# Mutations at the interface of a SecB minibinder

The target was the protein-export protein SecB from Alphaproteobacteria.

Target sequence: MTDAPNTPADNAAAQAPQLRVLAQYVKDLSFENPGAPETLRPGQQAPAIDLAIDVQARTAGEDTFEVVLTVNAKASRDESVVFIAELSYAGLFQLANVGETDREPFLLIECPRLIFPFARRVLADATRDGNFPPLMLDPVDFAGLYRAQLAKRAAAAPGSESNGNGDPAAAN

Starting binder sequence: RKYIFVLLIKNGDDKVYRMIIFIIYGDDDDDDEDDFRRRLEQSSIYQRYMEKIDDDDDVDDIVYYRV

Co-folded model of the target and the binder:
């Protein structure tokens, strides 16, 4: 018994899905600081911040996808704008061993998770350069959010099976 | 305190996958999801995004994700 049990063909047949990052880049960055220099005065209340995080994936070639993570941040005090930051940060990804029906979870969960820290850094630097405390985005549970929404879609579809709705906030 | 709303969009051309996450920060102790939905819908960021969504897109209902 001299032959190894782990032949290349067996390993190739069992190969797990793979995700490669081919490139990363800023597609757009906008920062507006219209209240300067008045924002330098001490004693002002902390602004309220509204966020939108927009993950959009599209084909860019054979098994290649661009995932754009667009973050919109608006800081306001009462009705006055303090700053506006908009960032579109993208990664170019290649998927291997992933069937066409399984692409969506990789593109909406794994891809944004991989590039999110870089987008966080760009926004933190932009707000710091505006003489604000750096805006440090909290981690986002892309997997939990995607799966919760998918469960709601399945429950609402006509003629689909009647599965119980998953509680999207059960991990609170 | 933060409140998270999620929107999935499925483009009819099947080549675009999109998930939009809105995060509303508040100091309100009220757990009423409908109040936070109204605050979201009145926000300029939400209105701007909803104006950009193509009429052909299959847009799911917004899901409240309790943190």

All structures and effects described here were predicted by computation, and none was measured experimentally.

## The binder's strands and adjoining loops

The first mutation, V63Y, replaced a valine on the binder's third strand that lay against target Gln149, Lys152 and Pro168. The mutant was predicted to bind more tightly and became the baseline, the design on which further mutations were made. Tyr63 packed only against Lys152, but binder Tyr65 gained hydrogen bonds to Gln149 and contact with Lys152, so the benefit may have been indirect.

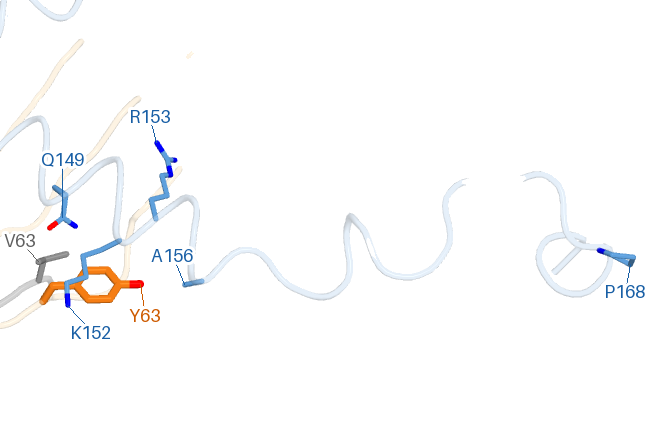
V63Y, with the old side chain in gray, the new one in orange, and target residues including Gln149, Lys152 and Pro168 in blue. Dashes in these pictures mark polar contacts in a single prediction; the text follows the consensus of the predictions, so the two can differ.

F22V shortened a second-strand residue that rested on target Ala52. Predicted binding was weaker. Val22 only grazed target Leu51 and Ala52, and binder Asp60 lost its salt bridge to target Arg153. Valine was probably too short to cover the small alanine.

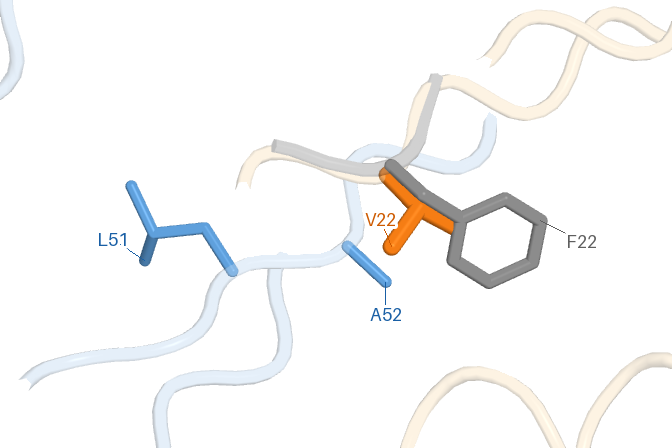
F22V beside target Leu51 and Ala52.

Binder Met19, which paired its backbone with target Val55 and packed against Leu108 and Tyr146, was enlarged in M19W. This mutant was predicted to bind more weakly. Trp19 kept those contacts and also reached target Phe142 and Leu145, but binder Ile4, Val6 and Ile20 lost packing. The rigid indole may have displaced its neighbors.

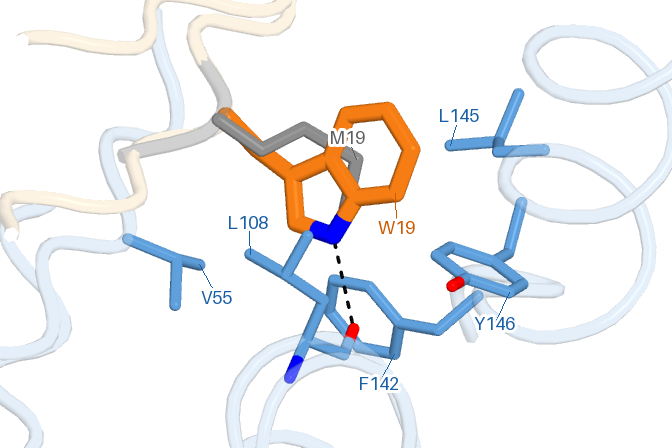
M19W among target Val55, Leu108, Phe142, Leu145 and Tyr146.

The next mutant combined F22V with D60G, removing both the ring over target Ala52 and the loop carboxylate paired with target Arg153. It was expected to bind more weakly than the baseline. Val22 again made little contact, and Gly60 merely brushed target Gln149. Because F22V was unfavorable alone, any separate cost of D60G remained unclear.

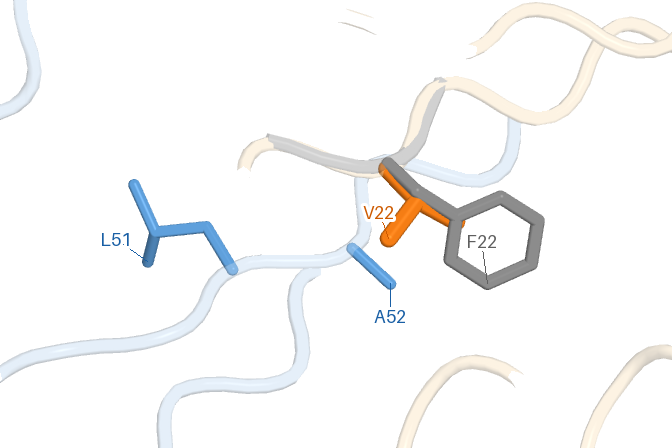
F22V in the double mutant, with target Leu51 and Ala52.

D58Q and Y63E changed a loop aspartate with no lasting target contact and the tyrosine against target Lys152. Predicted binding was essentially unchanged. Gln58 stayed free, while Glu63 touched target Gln149 and formed a salt bridge with Lys152. Charge pairing plausibly substituted for aromatic packing, but neither mutation was retained.

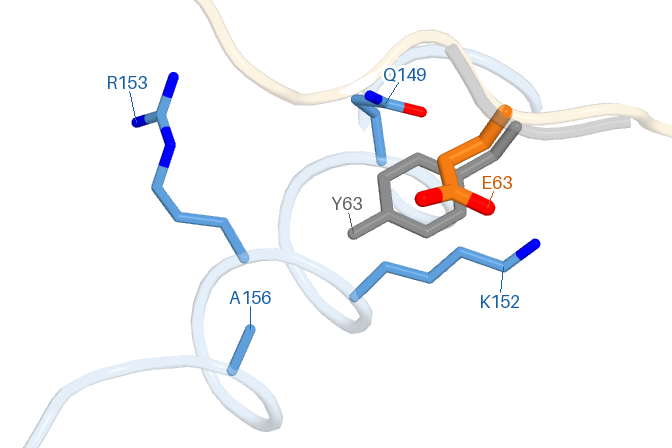
Y63E near target Gln149, Lys152, Arg153 and Ala156.

V16H altered a loop valine that touched target Gln56. It made no appreciable difference to computed binding and was not kept. His16 lay against target Arg58 instead, apparently trading one surface contact for another.

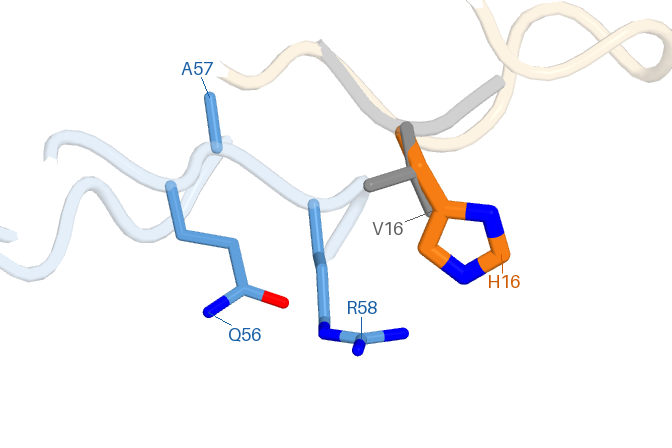
V16H alongside target Gln56, Ala57 and Arg58.

M19V put a short, branched residue in place of the methionine contacting target Leu108 and Tyr146. Weaker binding was predicted. The backbone bond to target Val55 survived, but the side-chain packing disappeared, and binder Ile21 lost contact with target Phe142. Together with M19W, this suggested that the site needed both reach and flexibility.

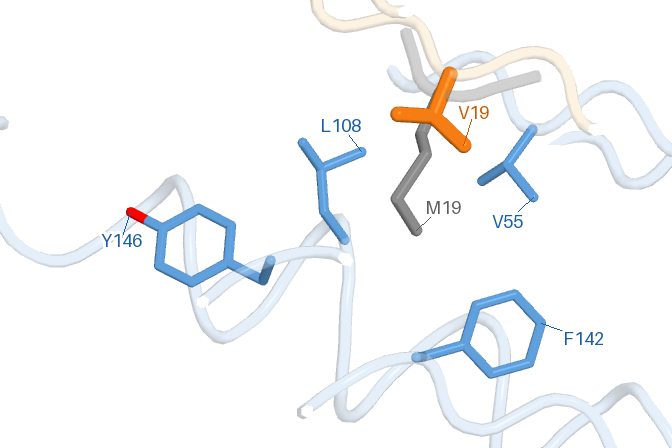
M19V with target Val55, Leu108, Phe142 and Tyr146.

## The binder's second helix and polar contacts along its sheet

K10R and Y49Q were introduced together. Binder Lys10 had grazed target Arg153, while Tyr49, on the second helix, had packed against target Ala52 and Asp54 and hydrogen-bonded to Asp54 and Asn72. The mutant was predicted to bind about as tightly as the baseline, which stayed in place. Arg10 sat near the like-charged Arg153, and Gln49 kept only the Ala52 contact. A new salt bridge from binder Lys15 to target Glu100 may have helped offset the losses.

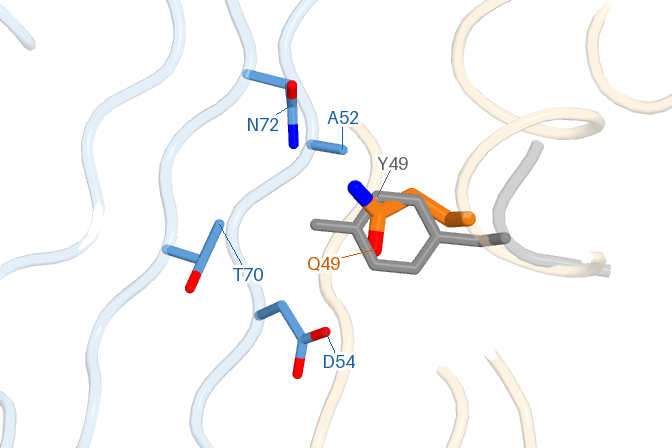
Y49Q facing target Ala52, Asp54, Thr70 and Asn72.

On the first strand, L8Y replaced a leucine resting against target Gln149. Predicted affinity hardly moved, and leucine was retained. Tyr8 hydrogen-bonded to target Glu104 and reached Arg153, but binder Val6, Asp61 and Tyr65 each lost an interaction with Gln149, which probably cancelled the gain.

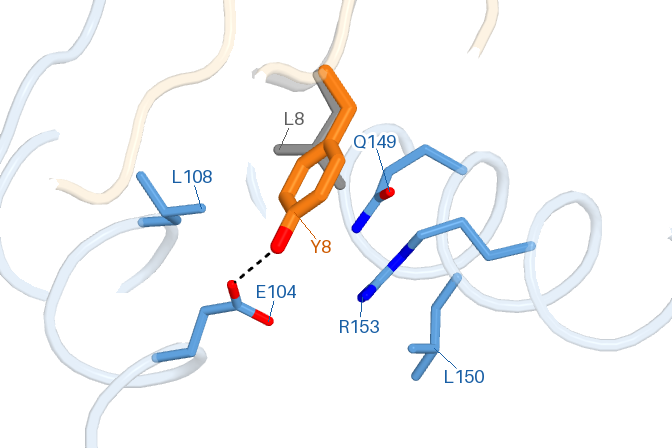
L8Y among target Glu104, Leu108, Gln149, Leu150 and Arg153.

K15I and R18I removed two positive charges. Binder Lys15 had only skimmed the target around Ala57 and Glu100, whereas Arg18 had formed a salt bridge with target Asp54 and a hydrogen bond with Gln56. This mutant was predicted to bind far more weakly. Ile15 remained peripheral, and Ile18 touched Gln56 but made neither polar interaction. Losing the arginine was the likelier cause, although neither mutation was examined alone.

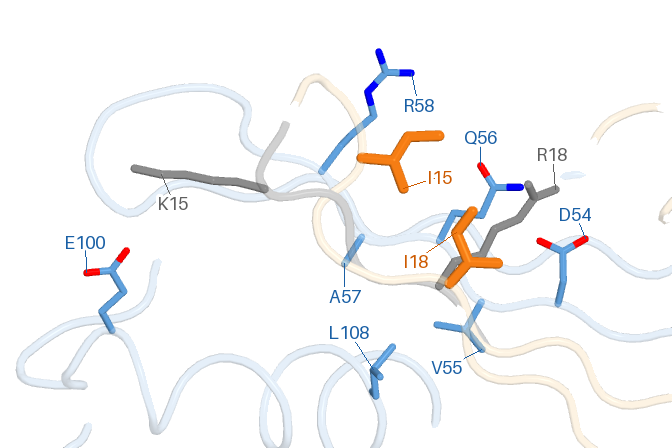
R18I and K15I with target residues including Asp54, Gln56, Arg58 and Glu100.

Y49A and Y65R replaced two tyrosines, the first contacting target Ala52, Asp54 and Asn72, the second Ala148, Gln149 and Lys152. Computed binding stayed about level, and the baseline stood. Ala49 had no persistent contact, and Arg65 scarcely reached target Leu145. Binder Ile24 and Tyr25 gained interactions with target Asp50, but the contacts did not fully explain this tolerance.

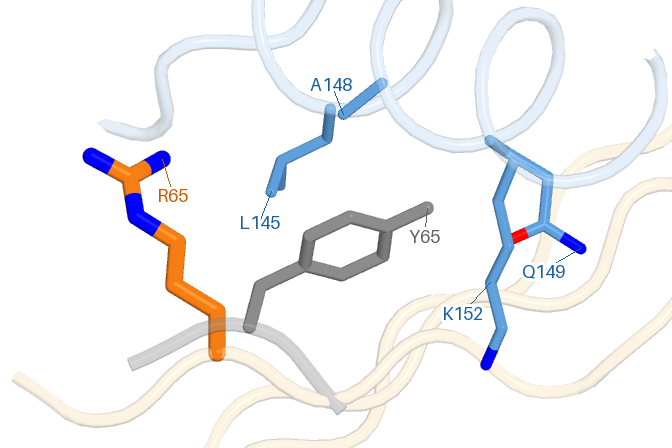
Y65R near target Leu145, Ala148, Gln149 and Lys152.

D58A neutralized the loop aspartate that lacked a stable partner on the target. No real change in binding was predicted, and the mutation was not adopted. Ala58 was similarly unengaged, consistent with a position contributing little in this baseline.

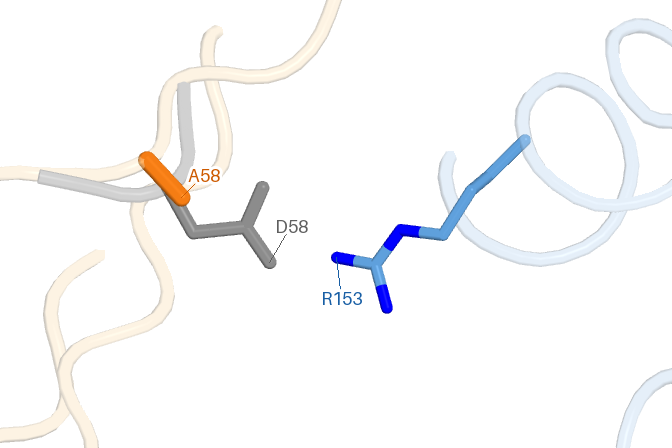
D58A with target Arg153.

K10R was then paired with Y49K, again changing the lysine near target Arg153 and the tyrosine over target Ala52, Asp54 and Asn72. Tighter binding was predicted, and both mutations entered the baseline. Lys49 formed a salt bridge with Asp54 and a hydrogen bond with Asn72, while Arg10 packed against Arg153 despite their like charges. Binder Asp14 also gained a salt bridge to Arg153, and binder Val16 a backbone hydrogen bond to target Glu104. Since K10R with Y49Q had been neutral, Lys49 probably made the difference, though it may have needed Arg10.

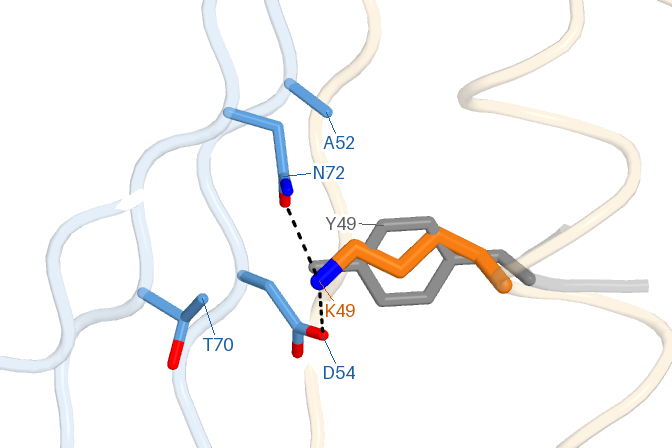
Y49K facing target Ala52, Asp54, Thr70 and Asn72.

## The region around target Glu104 and Arg153

K15D and D54P changed two binder loop residues: Lys15, which now lightly touched target Glu104, and the binder's own Asp54, which had no regular target contact. The mutant was predicted to bind more weakly than the new baseline. Pro54 stayed off the interface, while Asp15 paired its backbone with target Thr59. Binder Asp14 and Val16 lost their bonds to target Arg153 and Glu104, suggesting an unfavorable loop rearrangement.

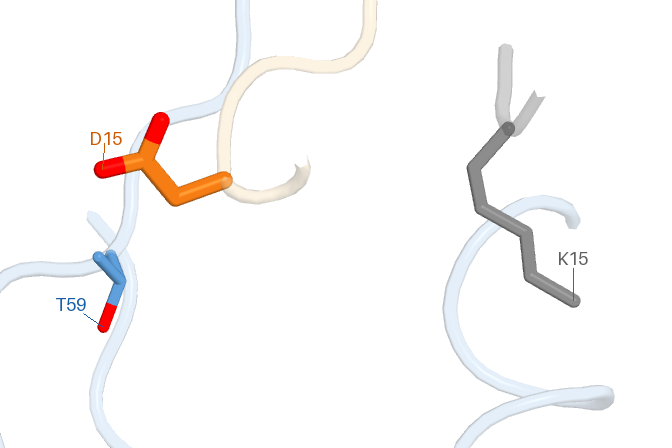
K15D beside target Thr59, with the old binder overlaid on the new pose.

Another mutant joined K15D, near target Glu104, with Y17L, at a tyrosine that touched target Gln56 and paired its backbone with Ala57. Predicted binding again weakened. Leu17 kept the backbone bond and packed against target Glu104, Leu107 and Leu108, and Asp15 met target Thr59. These gains apparently failed to offset losses that included the salt bridge from binder Asp14 to target Arg153.

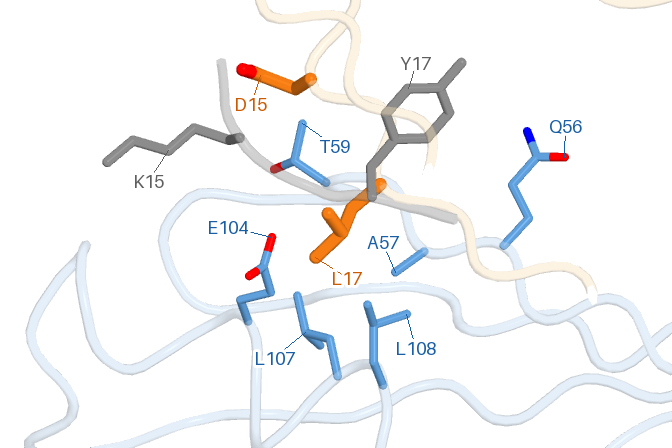
Y17L and K15D with target Gln56, Ala57, Thr59, Glu104, Leu107 and Leu108.

L8M and D60L replaced a leucine against target Gln149 and Leu150 and an aspartate paired with target Arg153. The pair weakened computed binding. Met8 contacted target Tyr146 and Gln149, and Leu60 still touched Arg153 but could not balance its charge. Binder Arg10 and Asp14 also lost interactions with that arginine, a plausible cause that could not be assigned to either mutation.

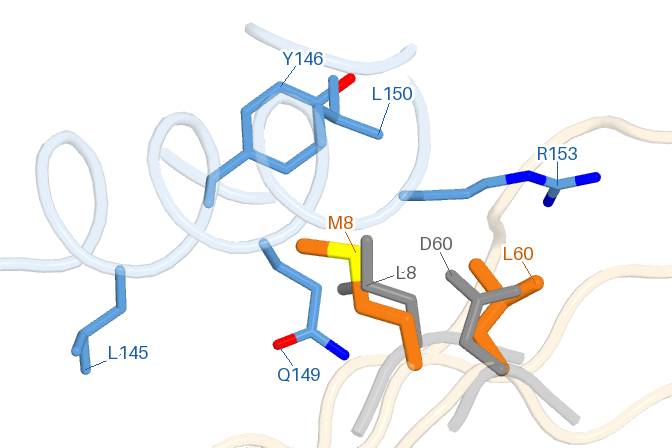
L8M and D60L near target Tyr146, Gln149, Leu150 and Arg153.

K15D was also made alone, reversing the charge beside target Glu104. It was predicted to bind more weakly. Asp15 rested on target Thr59, while binder Asp14 and Val16 lost their bonds to target Arg153 and Glu104. Repulsion from Glu104 may have shifted the loop, and this mutation could account for the decline in both double mutants containing it.

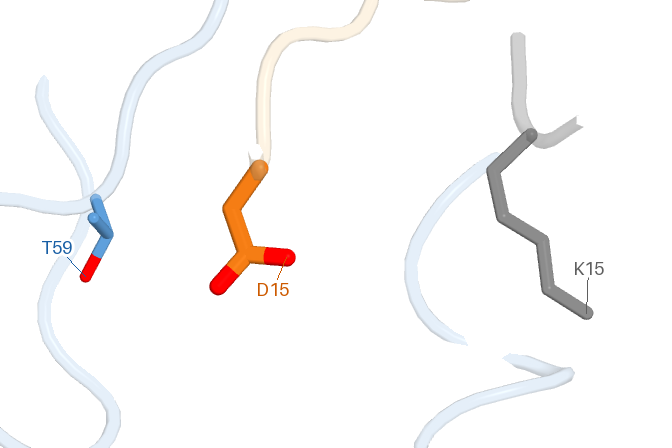
K15D alone near target Thr59, with the old binder superimposed on the new pose.

## The interface as a whole

The best design carried V63Y, K10R and Y49K and was predicted to bind far more tightly than the starting binder, with a confidently modelled interface.

Final binder sequence: RKYIFVLLIRNGDDKVYRMIIFIIYGDDDDDDEDDFRRRLEQSSIYQRKMEKIDDDDDVDDIYYYRV

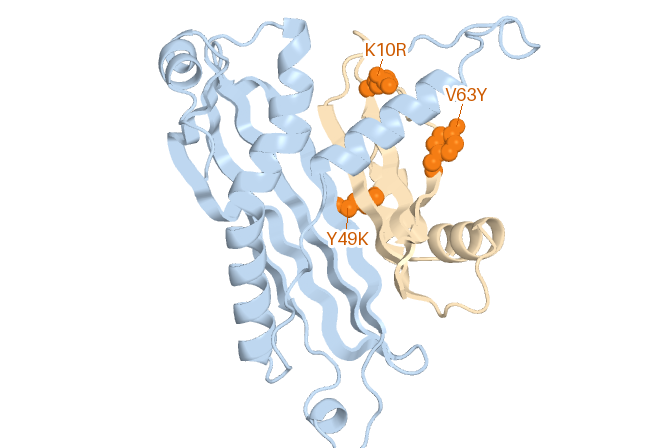
The final complex, with the target in pale blue, the binder in pale orange, and the side chains changed by V63Y, K10R and Y49K as orange spheres.

The predictions favored a binder strand whose residues 17, 19, 21 and 23 paired through the backbone with target Ala57, Val55, Ile53 and Leu51. Hydrophobic binder residues Ile4, Val6, Leu8, Met19 and Ile21 covered the target helix from Phe142 to Leu150. Position 19 preferred flexible methionine to tryptophan or valine, and position 22 preferred phenylalanine to valine.

Around this core, the predictions favored complementary charges: binder Arg18 and Lys49 at target Asp54, and binder Asp14 and Asp60 at target Arg153. Tyrosine at binder position 63 suited target Lys152, and glutamate appeared comparable. The changes to avoid were an aspartate at binder position 15 and, on the evidence of double mutants, uncharged replacements for Arg18 or Asp60. Larger side chains offered no predicted advantage when their added contacts came at their neighbors' expense.